# Nanobody designs against Immunity protein 51

The target was Immunity protein 51 from Actinomyces.

Target sequence, possibly a single domain: MTIPTTPDFIRLLDSEDTGSTSCFFDADVPATADVVASLGHEPNGYFWEGVVRRLVEKGELDEPDTDPEGGMFCVYGPRPAMERLAHVLTPYLTDPRALTALVVEADAEGFDFDD

Starting nanobody, numbered sequentially rather than by an antibody scheme: QVQLVESGGGLVQAGGSLRLSCAASGFTVSDSSMHWYRQAPGKEREWVAAIMRKYGDRHYADSVKGRFTISRDNAKNTVYLQMNSLKPEDTAVYYCNVALRGRRRPGGSYWGQGTQVTVSS

Computed backbone of the complex, before any changes:
């Protein structure tokens, strides 16, 4: 039994320069970008950092070392942690209904995505 | 305005080397991750390499690992792709790319015009 694979647009790559693993993707994610915009947010790397911060707050992720950009979301850490992060994020990246539920709840609770 | 201009492509024999340059203007190359892609005729565009912003991590597609090296020269605001041990399957138009997407979806990614690399056997 293997963990479900991450979507092809998520790059999960080991660095020989630093010994860490990079997890990064273009922030304008096709499956969900329209929903992000319709909810009044920007589909940028800062939004996806906000999603990660919300999941940390809810106890679903340990706080990672993020590096958001306007057009990219990047995070760094040990490979097992990056694999877990990619796995946890995948439903929110690929399923508009899952993302909507998370964002609507967060907005209603006053969570600041800072996007 | 953001511009990326690739150069350094050409015709080379298998086993040879080329260095591609991506001269950037309108932003500072060290403030963003910088990427190389390539596209062979009739194929989808393929990611090749990246240099990341925060720690300078360099990453490569498996097909080029050990043969290609991405680097940047901040004084010249230029990113390079050193391509060694070239193979016919490396034949493609090579593009540099930066993801400076603002709040507007269609205009967030910037691409150069591309530079042709042709590797003859």
């Amino acid at each position: 039994m293997t963990i479900p694979t991450t979507p092809d647009f998520i790059r999960l790559l080991d660095s020989e320069d630093t010994g860490s693993t990079s997890c990064f993707f273009d922030a304008d994610v096709p499956a969900t970008a329209d929903v992000v915009a319709s909810l009044g947010h920007e589909p940028n790397g800062y939004f996806w950092e906000g999603v990660v911060r919300r999941l940390v707050e809810k106890g679903e992720l340990d706080e990672p070392d993020t590096d958001p950009e306007g057009g990219m979301f990047c995070v760094y850490g040990p490979r097992p942690a990056m694999e877990r992060l990619a796995h946890v994020l995948t439903p929110y990246l690929t399923d508009p209904r899952a993302l909507t539920a998370l964002v609507v709840e967060a907005d209603a609770e006053g969570f600041d995505f800072d996007d | 305005q953001v511009q990326l201009v690739e150069s350094g492509g050409g015709l080379v024999q298998a086993g040879g080397s080329l260095r591609l340059s991506c001269a950037a203007s309108g932003f500072t190359v060290s403030d963003s991750s910088m990427h190389w892609y390539r596209q062979a005729p009739g194929k989808e565009r393929e990611w090749v390499a990246a240099i990341m912003r925060k720690y300078g991590d360099r990453h490569y597609a498996d097909s080029v690992k050990g043969r290609f090296t991405i680097s940047r020269d901040n004084a010249k605001n230029t990113v390079y792709l050193q391509m060694n041990s070239l193979k016919p399957e490396d034949t493609a138009v090579y593009y540099c790319n930066v993801a400076l997407r603002g709040r507007r979806r269609p205009g967030g990614s910037y691409w150069g015009q591309g530079t042709q690399v042709t590797v003859s056997s």

All structures and outcomes here came from computational prediction, and none was measured in an experiment.

## 1. R58->L and G102->R

With R58->L in CDR2 and G102->R in CDR3, the design was a poorer predicted binder than the starting baseline. R58 had held target loop residue D17 through a salt bridge and a backbone hydrogen bond, whereas leucine only grazed it. Binder R102 gained a backbone hydrogen bond to target Y46, and binder R104 paired with target D114, but these gains apparently did not offset the loss. Neither mutation was kept.

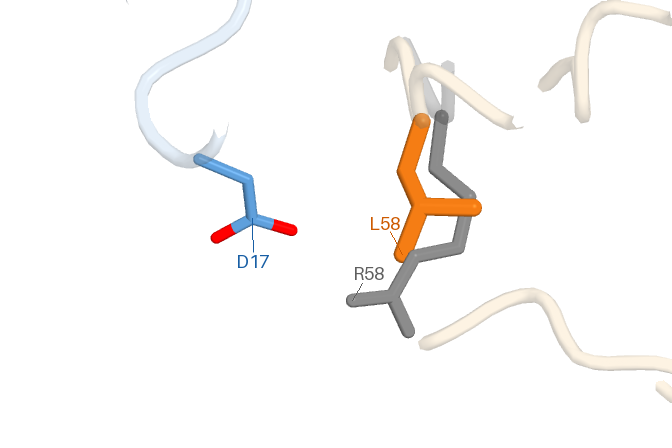
R58->L beside target D17, with the old side chain gray, the new one orange and target residues blue. In every panel, a dashed line is a polar contact in that particular model; the text counts only contacts that most of the models share.

## 2. S32->F and A99->R

Together, S32->F in CDR1 and A99->R in CDR3 were predicted to be neutral. Phenylalanine, like serine, only brushed target E69. Arginine formed a salt bridge with target D26 and stayed against G71, but gave up alanine's backbone hydrogen bond to G71 and its contact with M72. The gain and losses may have cancelled, and the baseline stood.

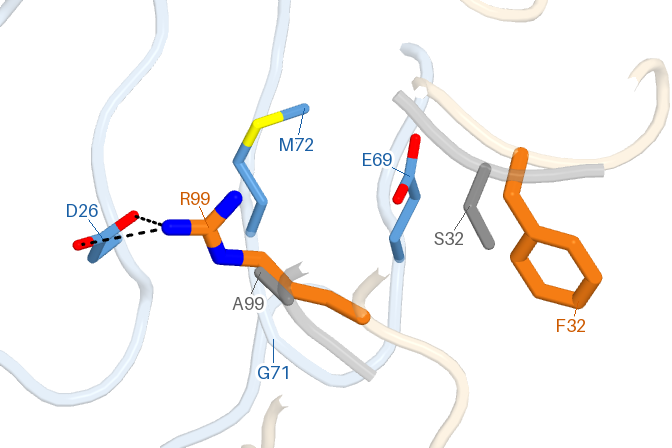
A99->R and S32->F with target D26, E69, G71 and M72.

## 3. S33->Y and Y55->G

Computed binding fell sharply with S33->Y in CDR1 and Y55->G in CDR2. S33 had hydrogen-bonded to target E69 through both backbone and side chain. Y55 had hydrogen-bonded to target D65 and rested against D65 and Y76. The variant could not be placed reliably, so crowding at 33 and the missing ring at 55 remained possible explanations only. Both mutations were discarded.

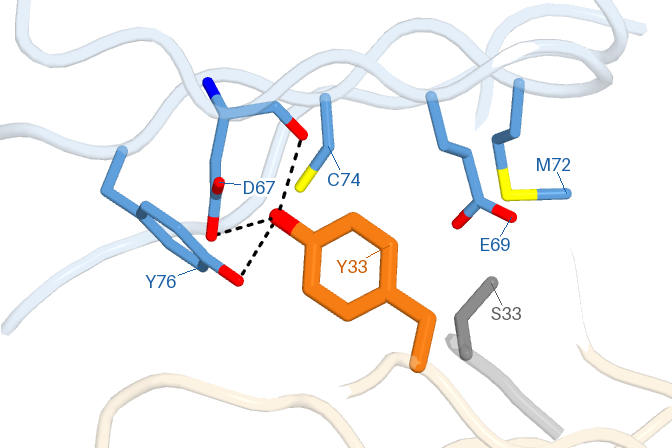
S33->Y near target D67, E69, M72, C74 and Y76.

## 4. R53->K and Y55->H

The CDR2 mutations R53->K and Y55->H made the modelled interaction much weaker, leaving the baseline unchanged. R53 had formed a salt bridge with target D67, and Y55 had lain against target D65 and Y76. Lysine preserved the charge and histidine offered a ring, yet no dependable complex emerged. This acidic patch may require arginine's broad hydrogen-bonding group, tyrosine's reach, or both.

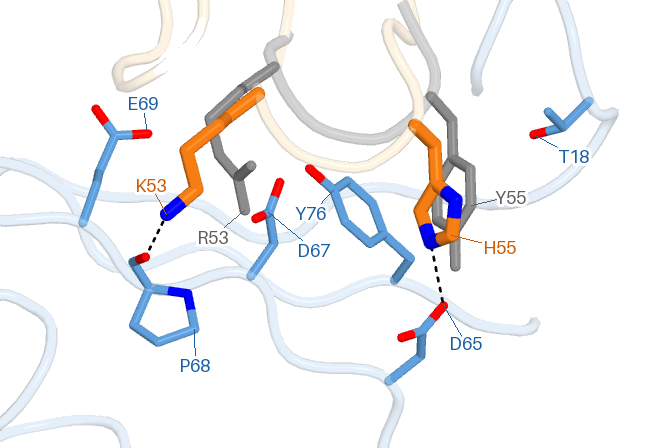
R53->K and Y55->H with target D65, D67, P68, E69 and Y76.

## 5. H35->F and K54->P

Combining H35->F in CDR1 with K54->P in CDR2 was predicted to be strongly deleterious. H35 had leaned on target F24. K54 had made a salt bridge to target D65, hydrogen bonds to T66 and D67, and contact with Y76. Proline lacks both the charge and a backbone NH, making it a plausible cause, although the uncertain pose and second mutation prevented a firm conclusion. The pair was dropped.

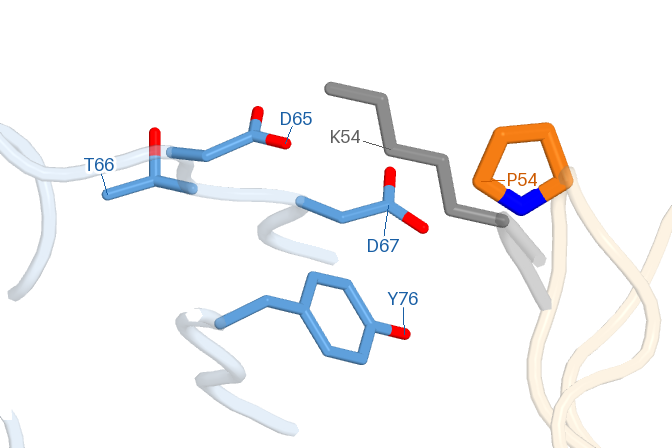
K54->P with target D65, T66, D67 and Y76.

## 6. S33->L and R105->K

The design carrying S33->L in CDR1 and R105->K in CDR3 was a far poorer predicted binder and was set aside. It had no trustworthy pose to inspect. R105 had made no persistent target contact, so suspicion fell mainly on position 33, where leucine added bulk and removed the hydroxyl that had bonded to target E69.

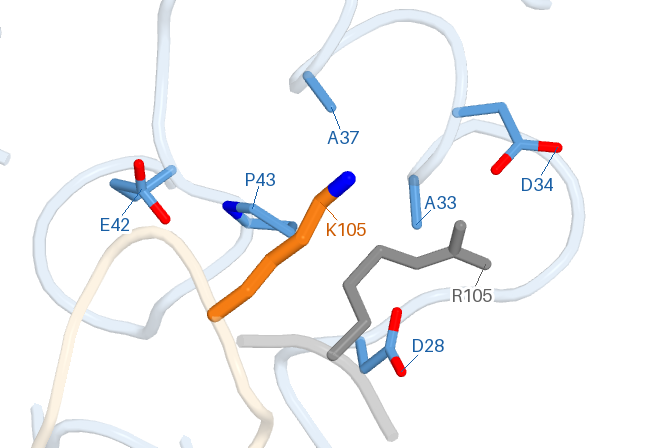
R105->K, with the variant laid onto the earlier design's pose, near target D28, D34, E42 and P43.

## 7. H35->K

On its own, H35->K in CDR1 raised computed binding. Histidine had rested against target F24, while lysine formed a salt bridge with D26 on the target's strands and lay against M72. Its long chain and positive tip appeared to suit a site with both nonpolar and acidic neighbours. In CDR3, binder P106 and G107 also picked up contacts with target P43. This design became the baseline.

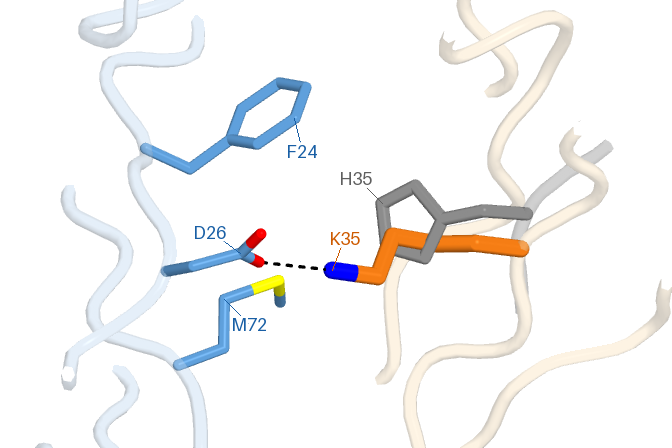
H35->K with target F24, D26 and M72.

## 8. R53->I and Y55->I

With R53->I and Y55->I in CDR2, the modelled interaction became far weaker. In the baseline, R53 paired with target D67, hydrogen-bonded to the P68 backbone and touched E69, while Y55 bonded to target D65. Isoleucine side chains could supply none of these polar interactions, which probably explained why the model found no convincing arrangement. Neither mutation was carried forward.

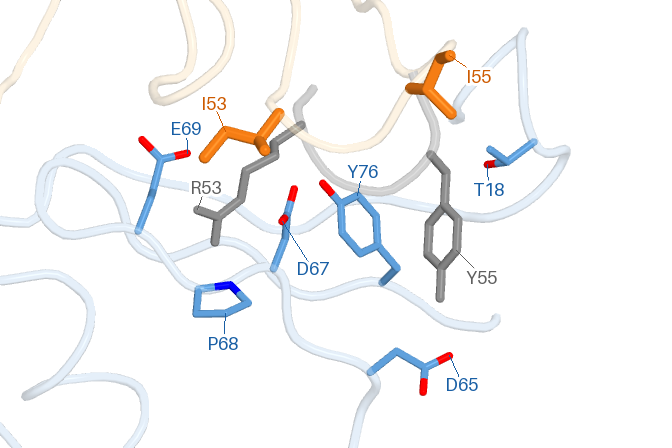
R53->I and Y55->I with target D65, D67, P68, E69 and Y76.

## 9. M52->L and R101->H

M52->L in CDR2 and R101->H in CDR3 gave a better predicted binder. Leucine covered the same target strand residues as methionine: F24, C74 and Y76. R101 had by then only skimmed target Y46 and G70, and histidine was similarly peripheral. Binder R53 gained a salt bridge to target E69 and closer contact with D67. The mutated residues' own contacts did not explain the gain, and both entered the baseline together.

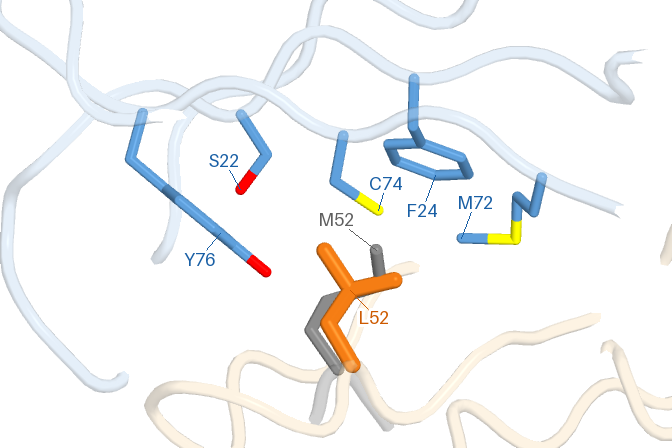
M52->L with target F24, M72, C74 and Y76.

## 10. S33->I and H101->Q

Computed binding dropped steeply with S33->I in CDR1 and H101->Q in CDR3, and the baseline was retained. S33 had bonded to target E69 and touched M72, whereas H101 had been marginal. The variant's placement was unreliable. As with tyrosine and leucine, a larger residue at 33 accompanied a large predicted loss, suggesting a tight site suited to serine, though none was tested alone.

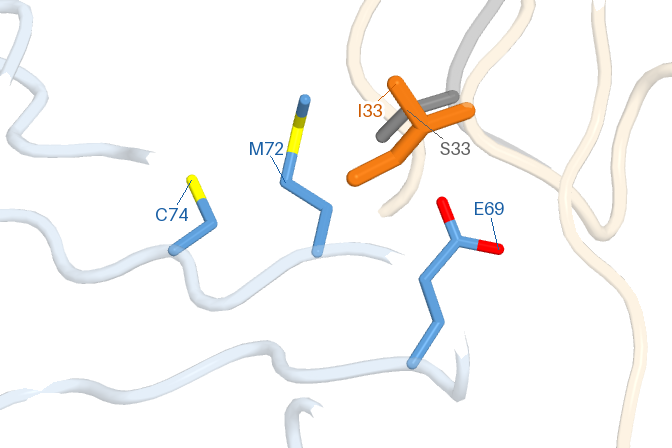
S33->I with target E69, M72 and C74.

## 11. L52->N and A99->D

The pair L52->N in CDR2 and A99->D in CDR3 was predicted to be highly deleterious. Asparagine put a polar amide where leucine had covered target F24, C74 and Y76. Aspartate replaced an alanine that lay against target G71, bringing negative charge to an already acidic surface. Either could have been responsible, and no credible pose was available to separate them. Both were dropped.

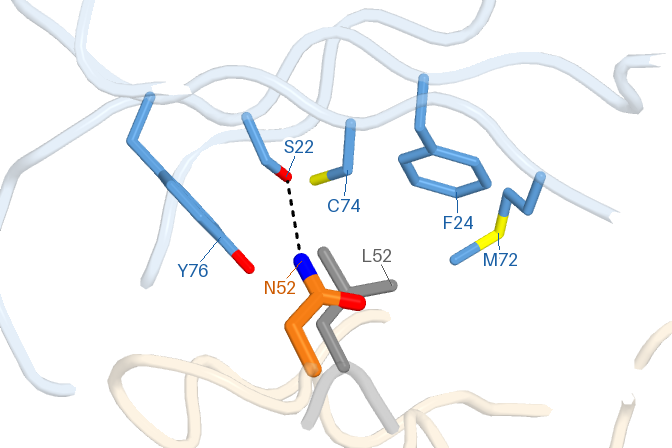
L52->N with target F24, M72, C74 and Y76.

## 12. Y55->D

The single CDR2 mutation Y55->D weakened the modelled interaction greatly and was not kept. Tyrosine had hydrogen-bonded to target D65 and lain against Y76. Aspartate removed the ring and would probably repel D65, though the complex was too uncertain to show this. Here position 55 alone accounted for the loss, and the glycine, histidine and isoleucine designs were also consistent with a need for tyrosine's ring and hydroxyl.

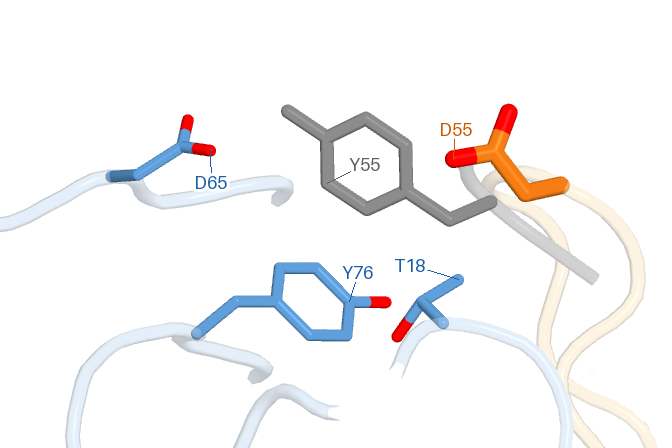
Y55->D with target T18, D65 and Y76.

## 13. A99->P and R103->Y

In CDR3, A99->P and R103->Y were jointly predicted to be beneficial. Alanine had touched only target G71, but proline nestled against E69, G71 and M72, with backbone hydrogen bonds to G70 and G71. Tyrosine gave up R103's salt bridge and hydrogen bond to target D114 and only grazed Y46 and G70.

Binder H101 gained a hydrogen bond to the target P68 backbone and binder R104 one to target N44, while binder S33 and R53 shed some contacts. Proline may have set CDR3 in a favorable shape, but its effect was not isolated. Both mutations joined the baseline.

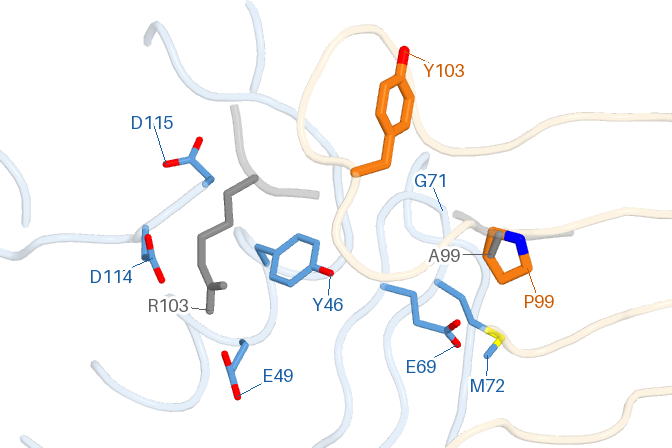
A99->P and R103->Y with target Y46, E69, G71, M72 and D114.

## 14. R58->L and S109->A

Computed binding went down with R58->L in CDR2 and S109->A in CDR3. Position 58 lost its hold on target D17, and neighbouring binder D57 lost contacts with target S15 and T18. Position 109 barely reached target G71 either way. Echoing design 1, this suggested that R58 helped secure CDR2 to this edge of the site. The baseline stayed as it was.

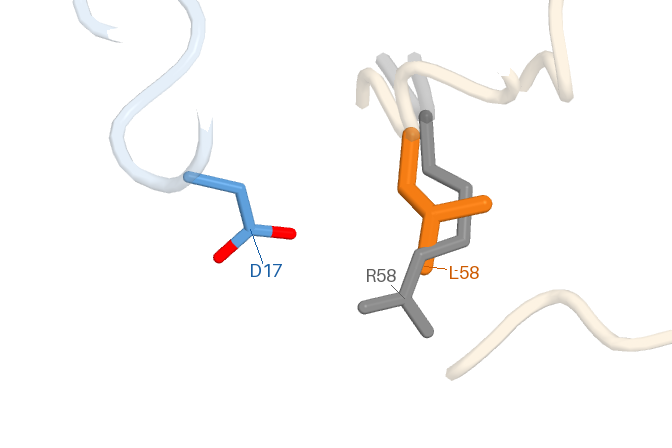
R58->L beside target D17.

## 15. S32->P and G102->L

S32->P in CDR1 with G102->L in CDR3 produced a poorer predicted binder. Position 32 remained peripheral to target E69, while leucine lost G102's backbone hydrogen bond to target Y46. Hydrogen bonds from binder K54, L100 and H101 to target D67, G70 and P68, respectively, also disappeared, despite added contacts at binder R53. Either mutation might have shifted the loops, and neither was kept.

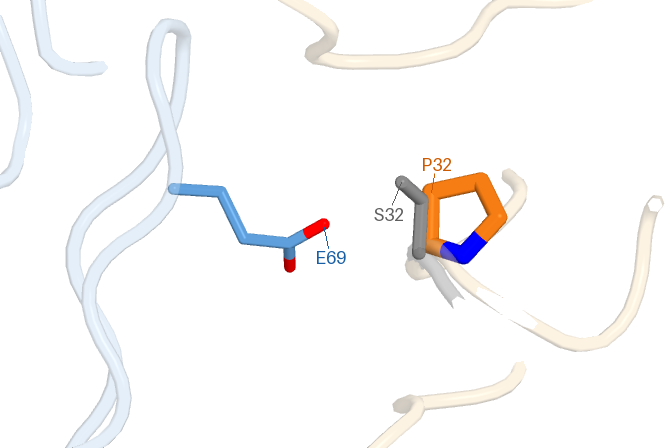
S32->P beside target E69.

## 16. K54->Y and G102->Y

The modelled interaction was much weaker with K54->Y in CDR2 and G102->Y in CDR3, so the baseline stood. Y54 still touched target D67 but lost lysine's salt bridge to D65, hydrogen bonds to T66 and D67, and contact with Y76. Y102 only brushed target Y46, whose hydrogen bond passed to the binder H101 backbone. The uncompensated losses at 54 seemed the likelier cause.

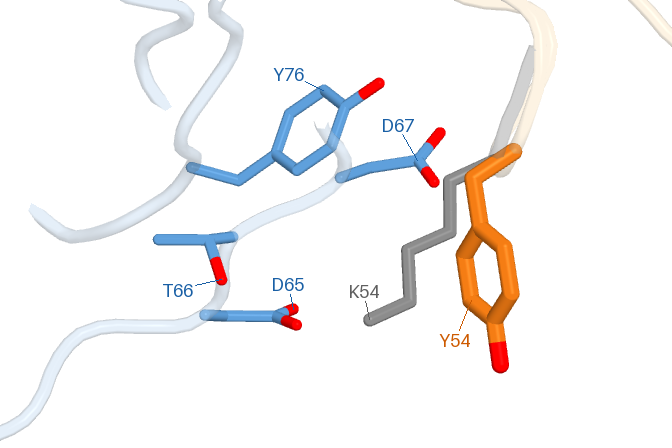
K54->Y with target D65, T66, D67 and Y76.

## 17. L52->F and K54->A

In CDR2, L52->F and K54->A lowered computed binding substantially. Phenylalanine extended leucine's contact with target F24 and Y76 to M72 and C74. Alanine still touched target D67 and Y76 but made none of lysine's polar bonds. Binder Y55 also loosened from target D65, and binder H59 from target S22. Extra nonpolar contact apparently could not replace the lysine, although phenylalanine's bulk may itself have displaced the loop. Both mutations were discarded.

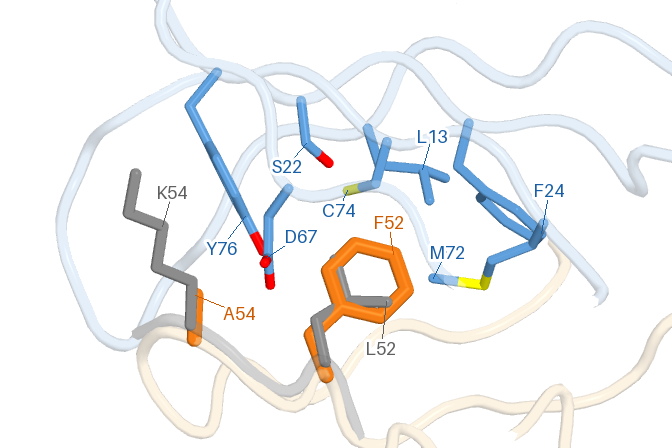
L52->F and K54->A with target F24, D67, M72, C74 and Y76.

## The final design and what the predictions favor

Design 13 was the best overall, carrying H35->K, M52->L, R101->H, A99->P and R103->Y. It was a far better predicted binder than the start, with a confidently modelled interface.

Final sequence: QVQLVESGGGLVQAGGSLRLSCAASGFTVSDSSMKWYRQAPGKEREWVAAILRKYGDRHYADSVKGRFTISRDNAKNTVYLQMNSLKPEDTAVYYCNVPLHGYRRPGGSYWGQGTQVTVSS

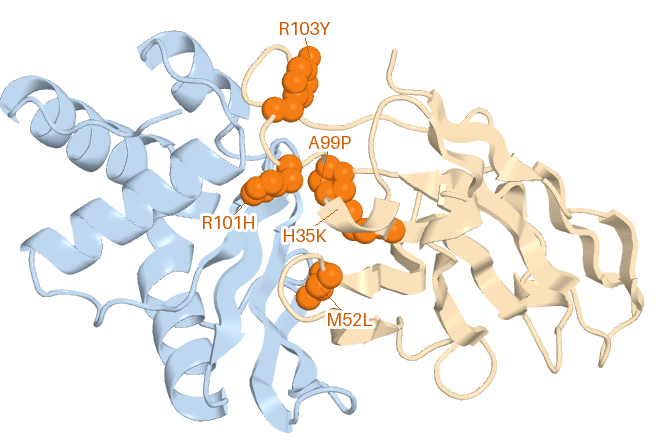
The final complex, with the target pale blue, the binder pale orange and side chains that differ from the start as orange spheres.

The predictions favored positive and hydrogen-bonding side chains around the target's acidic residues. Binder K35 paired with target D26, R53 with D67, K54 with D65 and R58 with D17. Binder Y55 supplied a hydroxyl for target D65 and a ring against Y76, and the small binder S33 bonded to target E69. Only the choices at 35 and 55 were tested through single mutations.

On the target's strands, the models favored a medium-sized nonpolar residue such as leucine at binder position 52, against target F24 and Y76. Binder W47 and H59 covered target L13 and F24 but were never varied. CDR3 did best with P99 and G102, holding the target's G70–G71 loop and Y46 through backbone hydrogen bonds, while binder R104 paired with target D114.

The predictions argued against enlarging binder S33, replacing Y55, removing the positive charge at 53, 54 or 58, and introducing aspartate or asparagine where the binder met the target's acidic and nonpolar patches.